Target, flagellar protein FlhE from Alcaligenaceae (possibly one domain of it): MAAHAGDTAWTQEKISAAINHAGRPVMVRYAPIASRPGGDPKPGTAITAVYATREFHGGVLVHSKLCWNGTQRCVPIVAAGVRSKDFNGLDPSRPFYLVHTVQGRGPLAQPLFIKGSVTVWYR
Starting binder, a minibinder of 67 residues: QINLSKRVREDIEEFIERYRNGEDDDDDPESVIRDFAAFMEFFYRMGMISKEQAIELFEEFLRMLAQ

This is the structural model for those sequences.
Amino acid sequence: MAAHAGDTAWTQEKISAAINHAGRPVMVRYAPIASRPGGDPKPGTAITAVYATREFHGGVLVHSKLCWNGTQRCVPIVAAGVRSKDFNGLDPSRPFYLVHTVQGRGPLAQPLFIKGSVTVWYR
Amino acid sequence: QINLSKRVREDIEEFIERYRNGEDDDDDPESVIRDFAAFMEFFYRMGMISKEQAIELFEEFLRMLAQ
């Protein structure tokens, strides 16, 4: 059975700015867009699940986290993505952030780009 | 002229907007050219554009910078 029967969702996909330094966090903002499906959550609605993915090429190790409405309430992304209920009950209209930090220090040999996707289910 | 998906076109526009707004650490032309070349390689490796499209986009980007 679909865990999301009766729920609405918004999705946003974005690619990070160029990442040129290891050890510096890079943040990408994902927010609902009112003109898109599910992009205008009404007052009183609440998150029921959040899915996020990240994808990149190269031999670097990237630490990523998914944060709600700032960078203080976060869950880690291990490997390609995360499915989380840790934000349940929170406001689905607030932005999410993917925060990426390349393991290490100093300049990267090549600029890195990370493609992210955030899907927020709410009721 | 270049036949791109709407998503790729939007991603490129966002890159250019970040450059124009000074949101990157190094905004000198050589740094931004290096970043754009890496961005085209990223699209190519992701299967989002062909090699021919990557070359055409890079040439168009260089023309934009020359204005």
């Amino acid at each position: 059975m679909a865990a999301h029967a009766g729920d609405t969702a918004w999705t946003q996909e974005k690619i990070s700015a160029a990442i040129n330094h290891a050890g510096r966090p890079v943040m990408v903002r994902y927010a609902p867009i009112a003109s898109r499906p599910g992009g205008d959550p009404k007052p009183g609605t609440a998150i029921t699940a959040v899915y996020a993915t990240r994808e990149f090429h190269g031999g670097v190790l990237v630490h990523s986290k998914l944060c709600w409405n700032g960078t203080q309430r976060c869950v880690p992304i291990v490997a390609a993505g995360v499915r989380s209920k840790d934000f349940n009950g929170l406001d689905p209209s607030r932005p999410f952030y993917l925060v990426h930090t390349v393991q290490g220090r100093g300049p990267l040999a090549q600029p890195l780009f990370i493609k992210g996707s955030v899907t927020v289910w709410y009721r | 002229q270049i036949n791109l998906s709407k998503r790729v076109r939007e991603d490129i526009e966002e890159f250019i907007e970040r450059y124009r707004n000074g949101e990157d650490d190094d905004d000198d032309p050589e740094s931004v050219i290096r970043d754009f070349a890496a961005f085209m390689e990223f699209f190519y490796r992701m299967g989002m554009i062909s090699k021919e499209q990557a070359i055409e986009l890079f040439e168009e980007f260089l023309r934009m910078l020359a204005q």

The binder met the target mainly through two helices. The site on the target combined a strand segment (Glu13, Lys14, Ile15) with the loop that follows it (Ser16 to His21), the strand residues Glu55 and Lys115, and loop residues including Arg36, Phe56, His57 and the stretch from Leu108 to Ile114. Ile15, Pro111 and Phe113 offered greasy surface, while Glu13, Lys14, Arg36, Glu55 and Lys115 carried charge. In the starting model, binder residues Phe15, Phe39, Phe42 and Phe43 covered Ile15 and Phe113. Arg34 and Asp35 hydrogen-bonded to Asn20, Arg7 paired with Glu13, and Arg45 and Met46 lay over His57. All structures and outcomes described here were computed, and no measured affinity supports them. Each mutant was compared with the baseline, meaning the best design up to that point.

The first mutant carried three edits: histidine in place of Arg7, histidine in place of Phe39 and threonine in place of Phe43. Together they were predicted to destabilize the complex strongly. In the baseline, Arg7 on helix 1 formed a salt bridge with the target's Glu13, while Phe39 and Phe43 on helix 2 lay against its Ile15, Phe39 also reaching Phe113. The mutant had no reliable modelled placement, so its new contacts could not be read. Replacing two large greasy side chains with more polar ones probably weakened the cover over Ile15, though the edits were not separated.

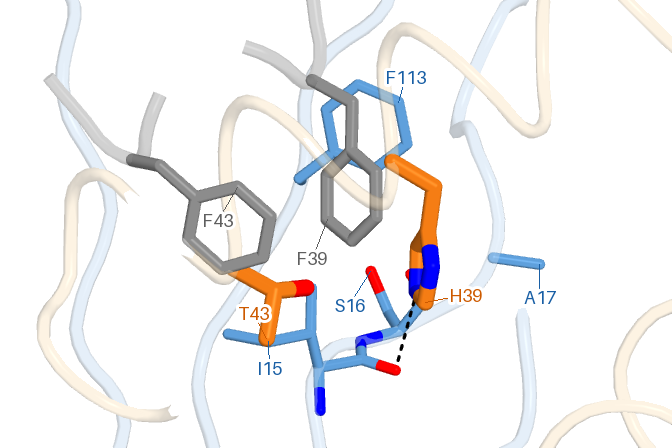
Histidine in place of Phe39 and threonine in place of Phe43, with the old side chains in gray, the new ones in orange and the target's Ile15, Ser16, Ala17 and Phe113 in blue. In every panel, a dashed line is a polar contact in that particular model; the discussion ignores those that don't recur across predictions.

In the second mutant, the edits were valine in place of Phe15 and lysine in place of Arg34. The pair was predicted to destabilize the complex by a large margin. Phe15, on helix 1, had rested against the target's Phe113. Arg34, on helix 2, had hydrogen-bonded to Asn20 and lain against Pro111. Again the model settled on no dependable pose. Valine is smaller than phenylalanine and has no ring, so poorer cover of Phe113 is a likely factor, but the share due to lysine is unknown.

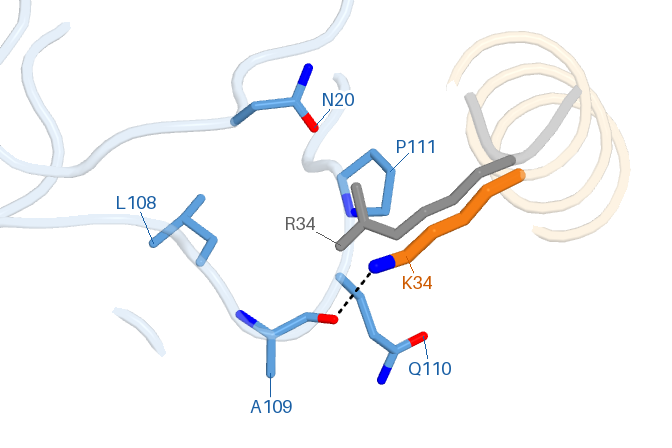
Lysine in place of Arg34, shown with the target's Asn20, Leu108, Ala109, Gln110 and Pro111.

The third mutant combined phenylalanine in place of Asp11, isoleucine in place of Phe15 and glutamine in place of Asp25. It, too, was predicted to destabilize the complex strongly. Asp11 had touched the target's Ile15 from helix 1, Phe15 had covered Phe113, and Asp25, in the loop between the helices, had formed a salt bridge with the target's Arg24. Glutamine has no charge and could not keep that bridge. With no trustworthy pose for the mutant, the loss could not be assigned to any one edit.

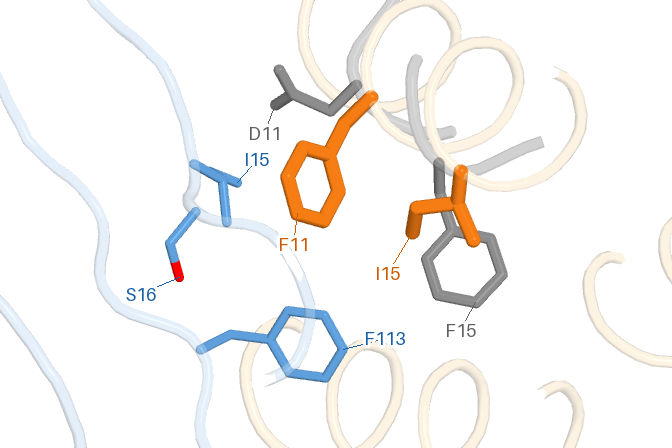
Phenylalanine in place of Asp11 and isoleucine in place of Phe15, with the mutant laid onto the earlier design's pose beside the target's Ile15, Ser16 and Phe113.

A single edit came next, histidine in place of Phe15. On its own it was predicted to destabilize the complex, plainly but less severely than the combinations before it. The new side chain still lay against the target's Phe113, as the phenylalanine had. Contact at this spot was therefore not enough. Histidine is smaller and more polar than phenylalanine, which probably made it a poorer partner for a greasy ring.

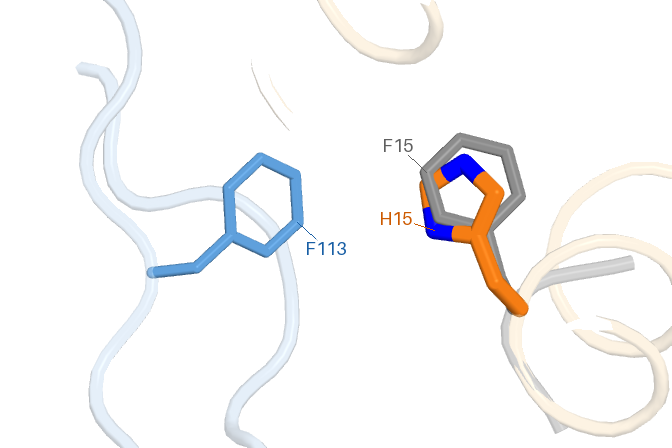
Histidine in place of Phe15, shown with the target's Phe113.

The fifth mutant had isoleucine in place of Phe15, isoleucine in place of Phe39 and valine in place of Met48. The model predicted that this set would strongly destabilize the complex. The two phenylalanines had covered the target's Phe113 from different helices, with Phe39 also on Ile15, whereas Met48, in the loop after helix 2, had made no steady contact. No pose was dependable enough to show what replaced them. The loss of two aromatic rings from one greasy patch is the likelier cause, although the edits were tested only as a group.

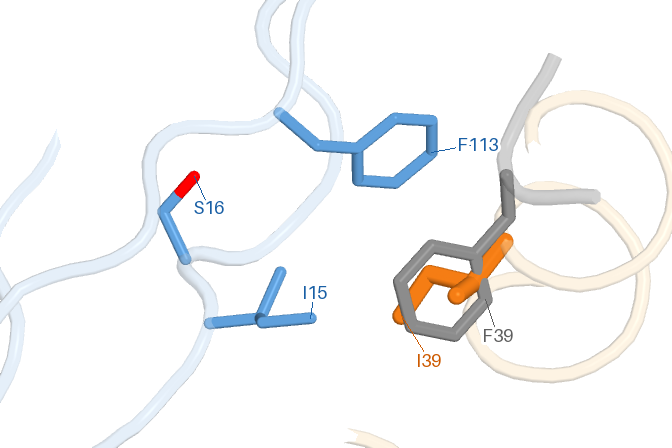
Isoleucine in place of Phe39, shown with the target's Ile15, Ser16 and Phe113.

Tyrosine in place of Phe39 and arginine in place of Met46 made up the sixth mutant, and they were predicted to destabilize the complex strongly. Both residues sit on helix 2. Phe39 had covered the target's Ile15 and Phe113, and Met46 had touched Glu55, His57 and Lys115. The mutant's placement was too uncertain to reveal new contacts. Arginine brings a positive charge to a spot beside Lys115, which may have been unfavorable, but tyrosine could have contributed as well.

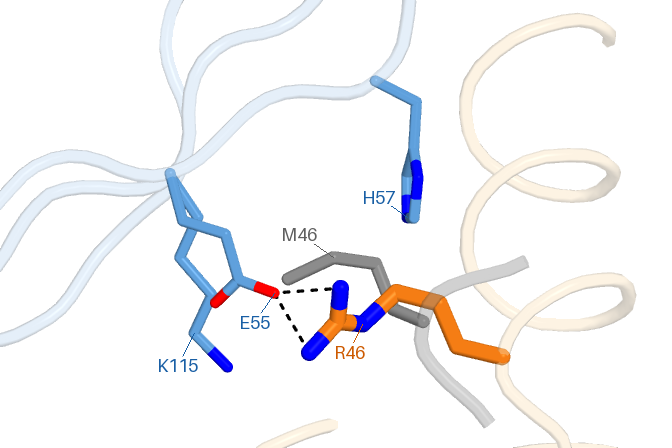
Arginine in place of Met46, shown with the target's Glu55, His57 and Lys115.

The seventh mutant carried one edit, tyrosine in place of Asp26, and was predicted to leave the stability of the complex about the same. Asp26, in the loop between the helices, had touched nothing steadily. Tyrosine made slight contact with the target's Ala18. Elsewhere, the binder's Asp35 came to rest against Pro111, while Asp25 lost its salt bridge with Arg24. These small gains and losses may have offset one another. The baseline stayed as it was.

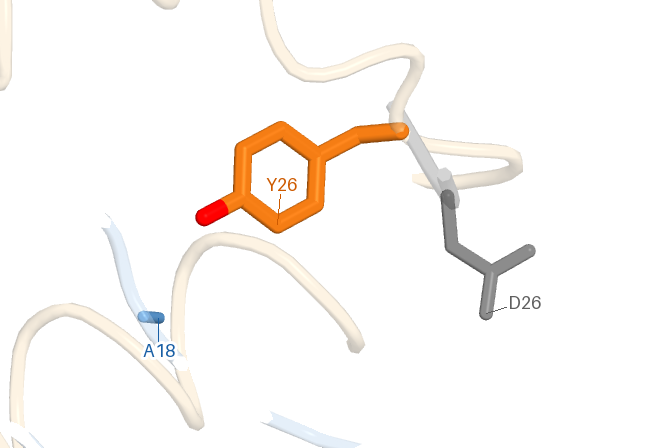
Tyrosine in place of Asp26, shown with the target's Ala18.

Asparagine in place of Arg7 was then tested alone. It was predicted neither to stabilize nor to destabilize the complex noticeably. Arg7, on helix 1, had both touched the target's Glu13 and formed a salt bridge with it, and asparagine made no steady contact at all. Losing an apparent charge pair at no predicted cost suggests that the pair had contributed little here. This edit was not carried forward.

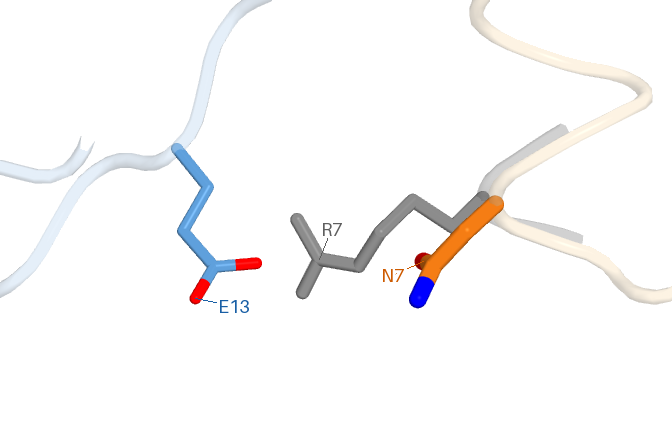
Asparagine in place of Arg7, shown with the target's Glu13.

Isoleucine in place of Phe39, seen earlier in company, was now made by itself. It was predicted to destabilize the complex, a plain loss. Phe39 had covered the target's Ile15 and Phe113 from helix 2, and the mutant again had no well-defined pose. Isoleucine is greasy too, so hydrophobic character alone did not satisfy this position. The smaller side chain, lacking a ring, probably filled the space less well.

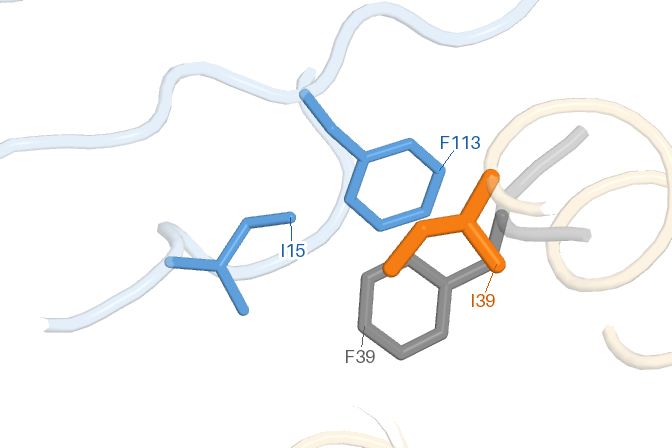
Isoleucine in place of Phe39, shown with the target's Ile15 and Phe113.

The tenth mutant had glycine in place of Ala38, and this single edit was predicted to stabilize the complex. It became the new baseline. Ala38, on helix 2, had rested against the target's Pro111. Glycine only grazed Pro111 and Phe113, and Asp25 lost its salt bridge with Arg24. The listed contacts thus became fewer while the prediction improved, and they do not explain the gain.

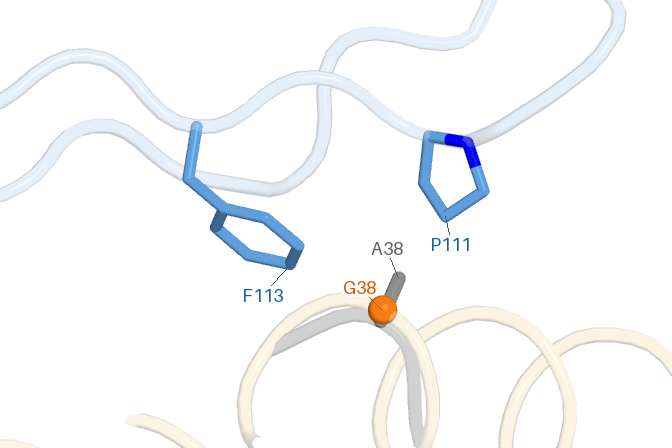
Glycine in place of Ala38, shown with the target's Pro111 and Phe113.

With Gly38 in the baseline, the following mutant added leucine in place of Arg18 and isoleucine in place of Arg45. The two were predicted to destabilize the complex strongly. Arg18, on helix 1, had lain against the target's Ala17. Arg45, near the end of helix 2, had covered His57 and hydrogen-bonded to it through its own backbone. No firm pose emerged for the mutant. Both edits removed a long, charged side chain from the edge of the interface, which may have mattered, but their effects could not be separated.

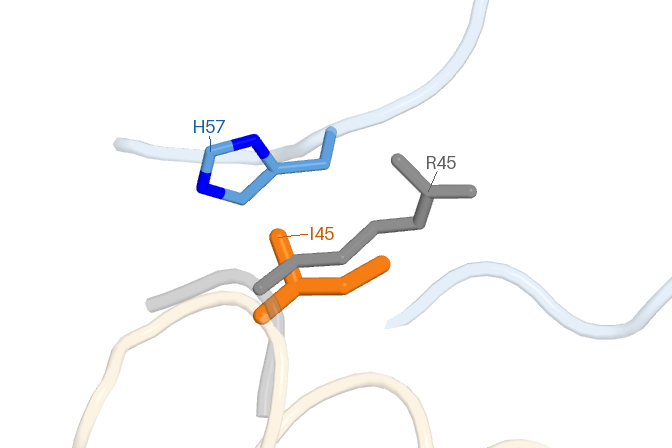
Isoleucine in place of Arg45, shown with the target's His57.

The twelfth mutant joined asparagine in place of Arg7, tyrosine in place of Asp26 and leucine in place of Phe39. This trio was predicted to stabilize the complex, and all three edits passed into the baseline. Asn7 hydrogen-bonded to the target's Glu13 and Lys115, where Arg7 had bonded to the backbone of Glu13. Tyr26 grazed Ala18, and Leu39 kept the contacts of Phe39 with Ile15 and Phe113. Asp11 gained a salt bridge with Lys115, which Phe42 now touched as well. In exchange, Phe43 let go of Ile15, and Met46 let go of His57 and Lys115. The asparagine and tyrosine edits had each been neutral alone on the starting design, but that was without Gly38, so the gain belongs to the set. The new polar contacts around Lys115 may have helped.

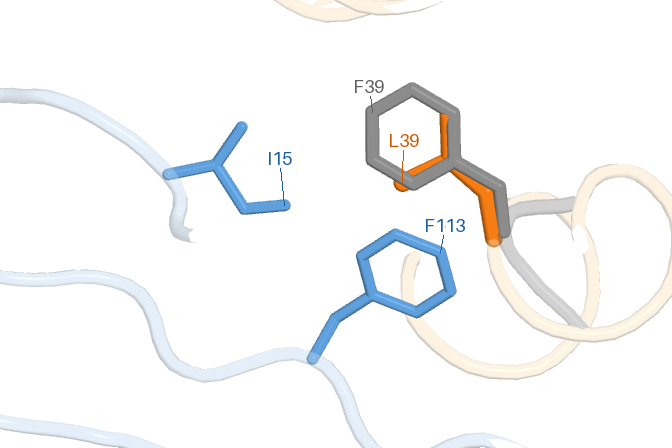
Leucine in place of Phe39, shown with the target's Ile15 and Phe113.

Against this baseline, the next mutant had tyrosine in place of Asp24, proline in place of Leu39 and alanine in place of Arg45. It was predicted to destabilize the complex strongly. Asp24, in the loop, had made slight contact with the target's Ala17, Leu39 had covered Ile15 and Phe113, and Arg45 had covered His57. The mutant found no convincing pose. Proline tends to disrupt a helix when placed within it, so the edit in helix 2 is a likely contributor, though not a proven one.

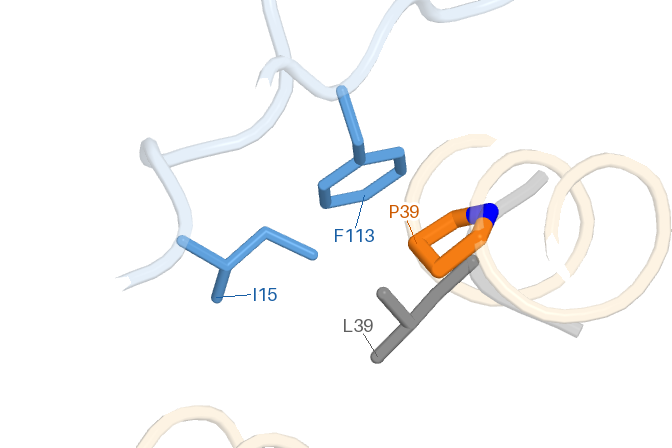
Proline in place of Leu39, with the mutant laid onto the earlier design's pose beside the target's Ile15 and Phe113.

Three helix 2 edits followed together: isoleucine in place of Asp35, histidine in place of Phe42 and histidine in place of Arg45. The prediction was that they would destabilize the complex strongly. Here the pose could be read. Asp35 had touched the target's Ala18 and hydrogen-bonded to Asn20, whereas isoleucine turned to Phe113. Arg34 lost its hydrogen bond to Asn20 too. His42 kept Ile15 and Phe113 but gave up Lys115, and His45 still covered His57. Isoleucine's side chain cannot hydrogen-bond, which probably cost the binder its hold on Asn20, but the histidines may also have done harm.

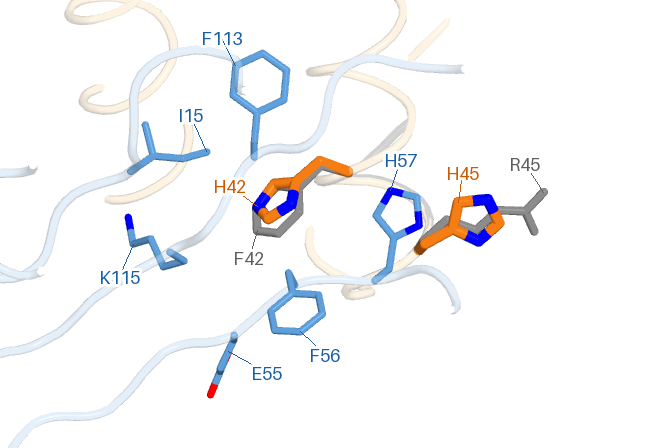
Histidine in place of Phe42 and histidine in place of Arg45, shown with the target's Ile15, Glu55, Phe56, His57, Phe113 and Lys115.

The fifteenth mutant contained aspartate in place of Gly38, methionine in place of Leu39 and leucine in place of Phe42. As a group they were predicted to destabilize the complex by a large margin. Gly38 had grazed the target's Pro111 and Phe113, Leu39 had covered Ile15 and Phe113, and Phe42 had covered those two and Lys115. No new contacts could be read with confidence. Aspartate would put a negative charge beside a greasy patch, a plausible penalty, while the other two edits kept hydrophobic character and cannot be judged separately.

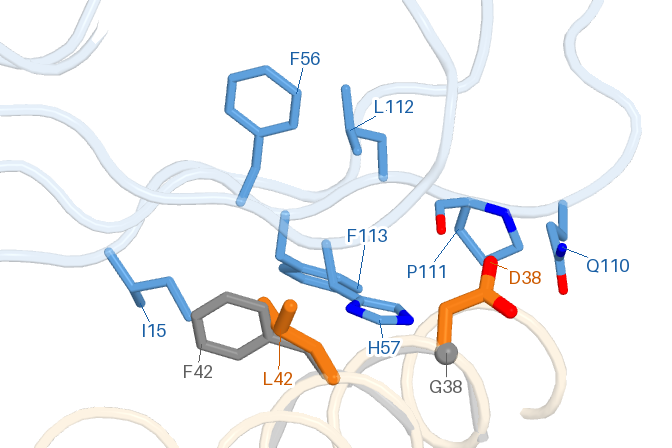
Leucine in place of Phe42 and aspartate in place of Gly38, with the mutant laid onto the earlier design's pose beside the target's Ile15, Phe56, His57, Gln110, Pro111, Leu112 and Phe113.

Glutamine in place of Glu14, leucine in place of Phe15 and glutamine in place of Met46 were tried together next, and they were predicted to destabilize the complex strongly. Several contacts survived or were gained. Leu15 stayed on the target's Phe113, Gln46 exchanged Glu55 for contact and a hydrogen bond with His57, and Phe42 reached His57. Gln14 merely grazed Ile15, where Glu14 had grazed Lys14. Lost were Asn7's hydrogen bond to Glu13 and Asp11's salt bridge with Lys115. Those polar losses may explain part of the decline, but its size exceeds what the contacts show.

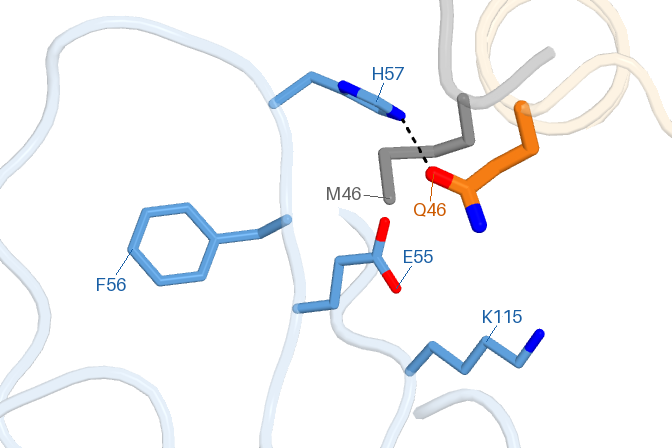
Glutamine in place of Met46, shown with the target's Glu55, Phe56, His57 and Lys115.

The seventeenth mutant paired asparagine in place of Asp35 with methionine in place of Phe43. The pair was predicted to stabilize the complex, and both edits entered the baseline. Asn35 kept the contact with the target's Ala18 and the hydrogen bond to Asn20, now without a charge. Met43 rested more fully on Ile15, which Phe43 had only grazed. In the loop, Asp25 gained contact and a hydrogen bond with Asn20, and Tyr26 hydrogen-bonded to the backbone of Ala18. Asp11 lost its salt bridge with Lys115, and Phe15 lost Phe113. The firmer loop contacts may have outweighed those losses, with credit shared between the two edits.

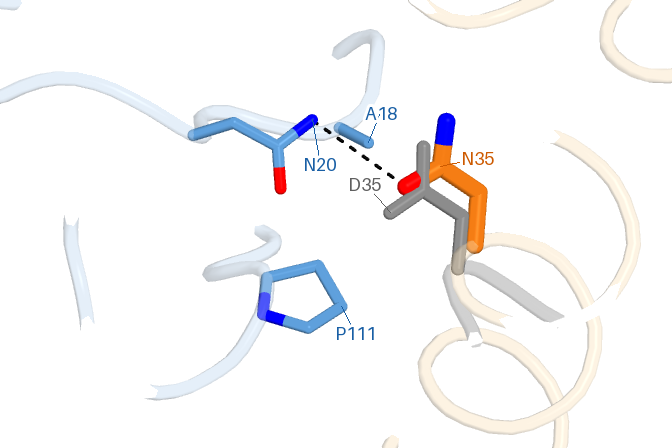
Asparagine in place of Asp35, shown with the target's Ala18, Asn20 and Pro111.

Another mutant changed three residues on helix 1: phenylalanine in place of Asn7, aspartate in place of Glu10 and leucine in place of Asp11. It was predicted to destabilize the complex, a plain loss. Asn7 had hydrogen-bonded to the target's Glu13, Glu10 had formed a salt bridge with Arg36, and Asp11 had hydrogen-bonded to the backbone of Ile15. Afterward, Phe7 lay against Ile15, Asp10 touched nothing steadily, and Leu11 only grazed Ile15. Phe15 regained Phe113, but Glu14 lost its salt bridge with Lys14, and Asp25 exchanged Asn20 for His21. The added greasy contact probably did not repay the lost polar ones.

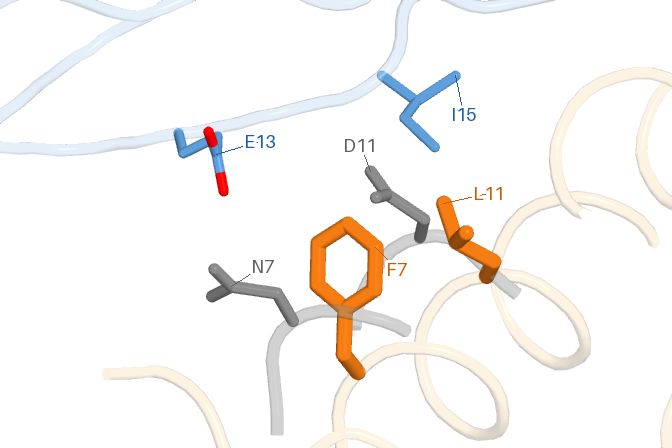
Phenylalanine in place of Asn7 and leucine in place of Asp11, with the old binder laid onto the new pose beside the target's Glu13 and Ile15.

Proline in place of Glu14 was tested alone, and it was predicted to destabilize the complex strongly. Glu14, on helix 1, had formed a salt bridge with the target's Lys14, and proline made no steady contact. Asn7 also lost its hydrogen bond to Glu13, and Asp25 lost Asn20 altogether. Proline fits poorly inside a helix, so a disturbed helix 1 may explain why losses appeared beyond the edited position.

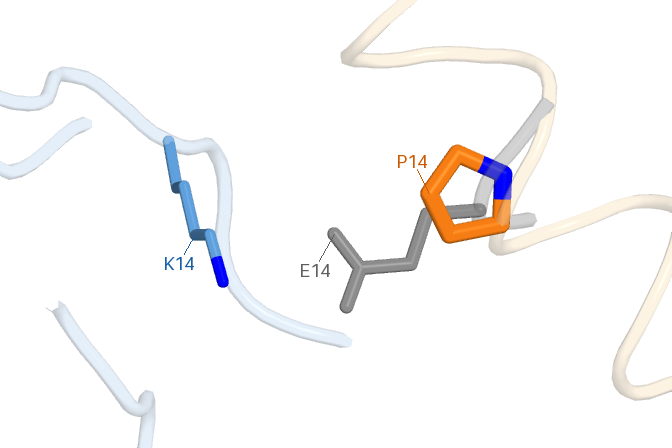
Proline in place of Glu14, shown with the target's Lys14.

The best design overall was the baseline set by asparagine at position 35 and methionine at position 43: QINLSKNVREDIEEFIERYRNGEDDYDDPESVIRNFAGLMEFMYRMGMISKEQAIELFEEFLRMLAQ

It differed from the starting binder at six positions, with Asn7, Tyr26, Asn35, Gly38, Leu39 and Met43, and was predicted to form a far more stable complex.

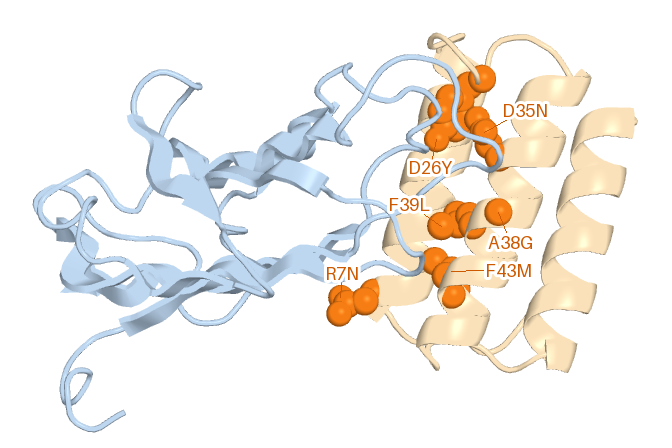
The whole complex of the best design, with the target in pale blue, the binder in pale orange and the side chains that differ from the starting binder as orange spheres.

Taken together, the predictions favored a greasy center on helix 2. Position 39 needed a hydrophobic side chain that covers the target's Ile15 and Phe113. Leucine served within a favorable set, while isoleucine alone was a loss. Position 42 appeared to want phenylalanine, since histidine and leucine both appeared in losing groups, and methionine suited position 43 as part of a winning pair. Glycine at position 38 was favored on its own, for reasons the contacts did not reveal.

Around that center, the predictions favored polar partners. Asparagine at 35, with Arg34 and Asp25, held the target's Asn20, and Tyr26 reached Ala18. On helix 1, Asn7 faced Glu13, Glu10 paired with Arg36, Asp11 held the backbone of Ile15, and Glu14 paired with Lys14. Arg45 on His57 and Met46 on Glu55 and Lys115 were best left alone, although their replacements were tested only in groups.

Phe15 calls for more caution. Every replacement accompanied a loss, and histidine lost by itself, yet the best design showed no steady contact from this residue. The clearest things to avoid were proline inside either helix, tested alone only at position 14, and polar side chains at position 39. More contacts did not always mean a better prediction, so a contact list is best read as a guide rather than a score.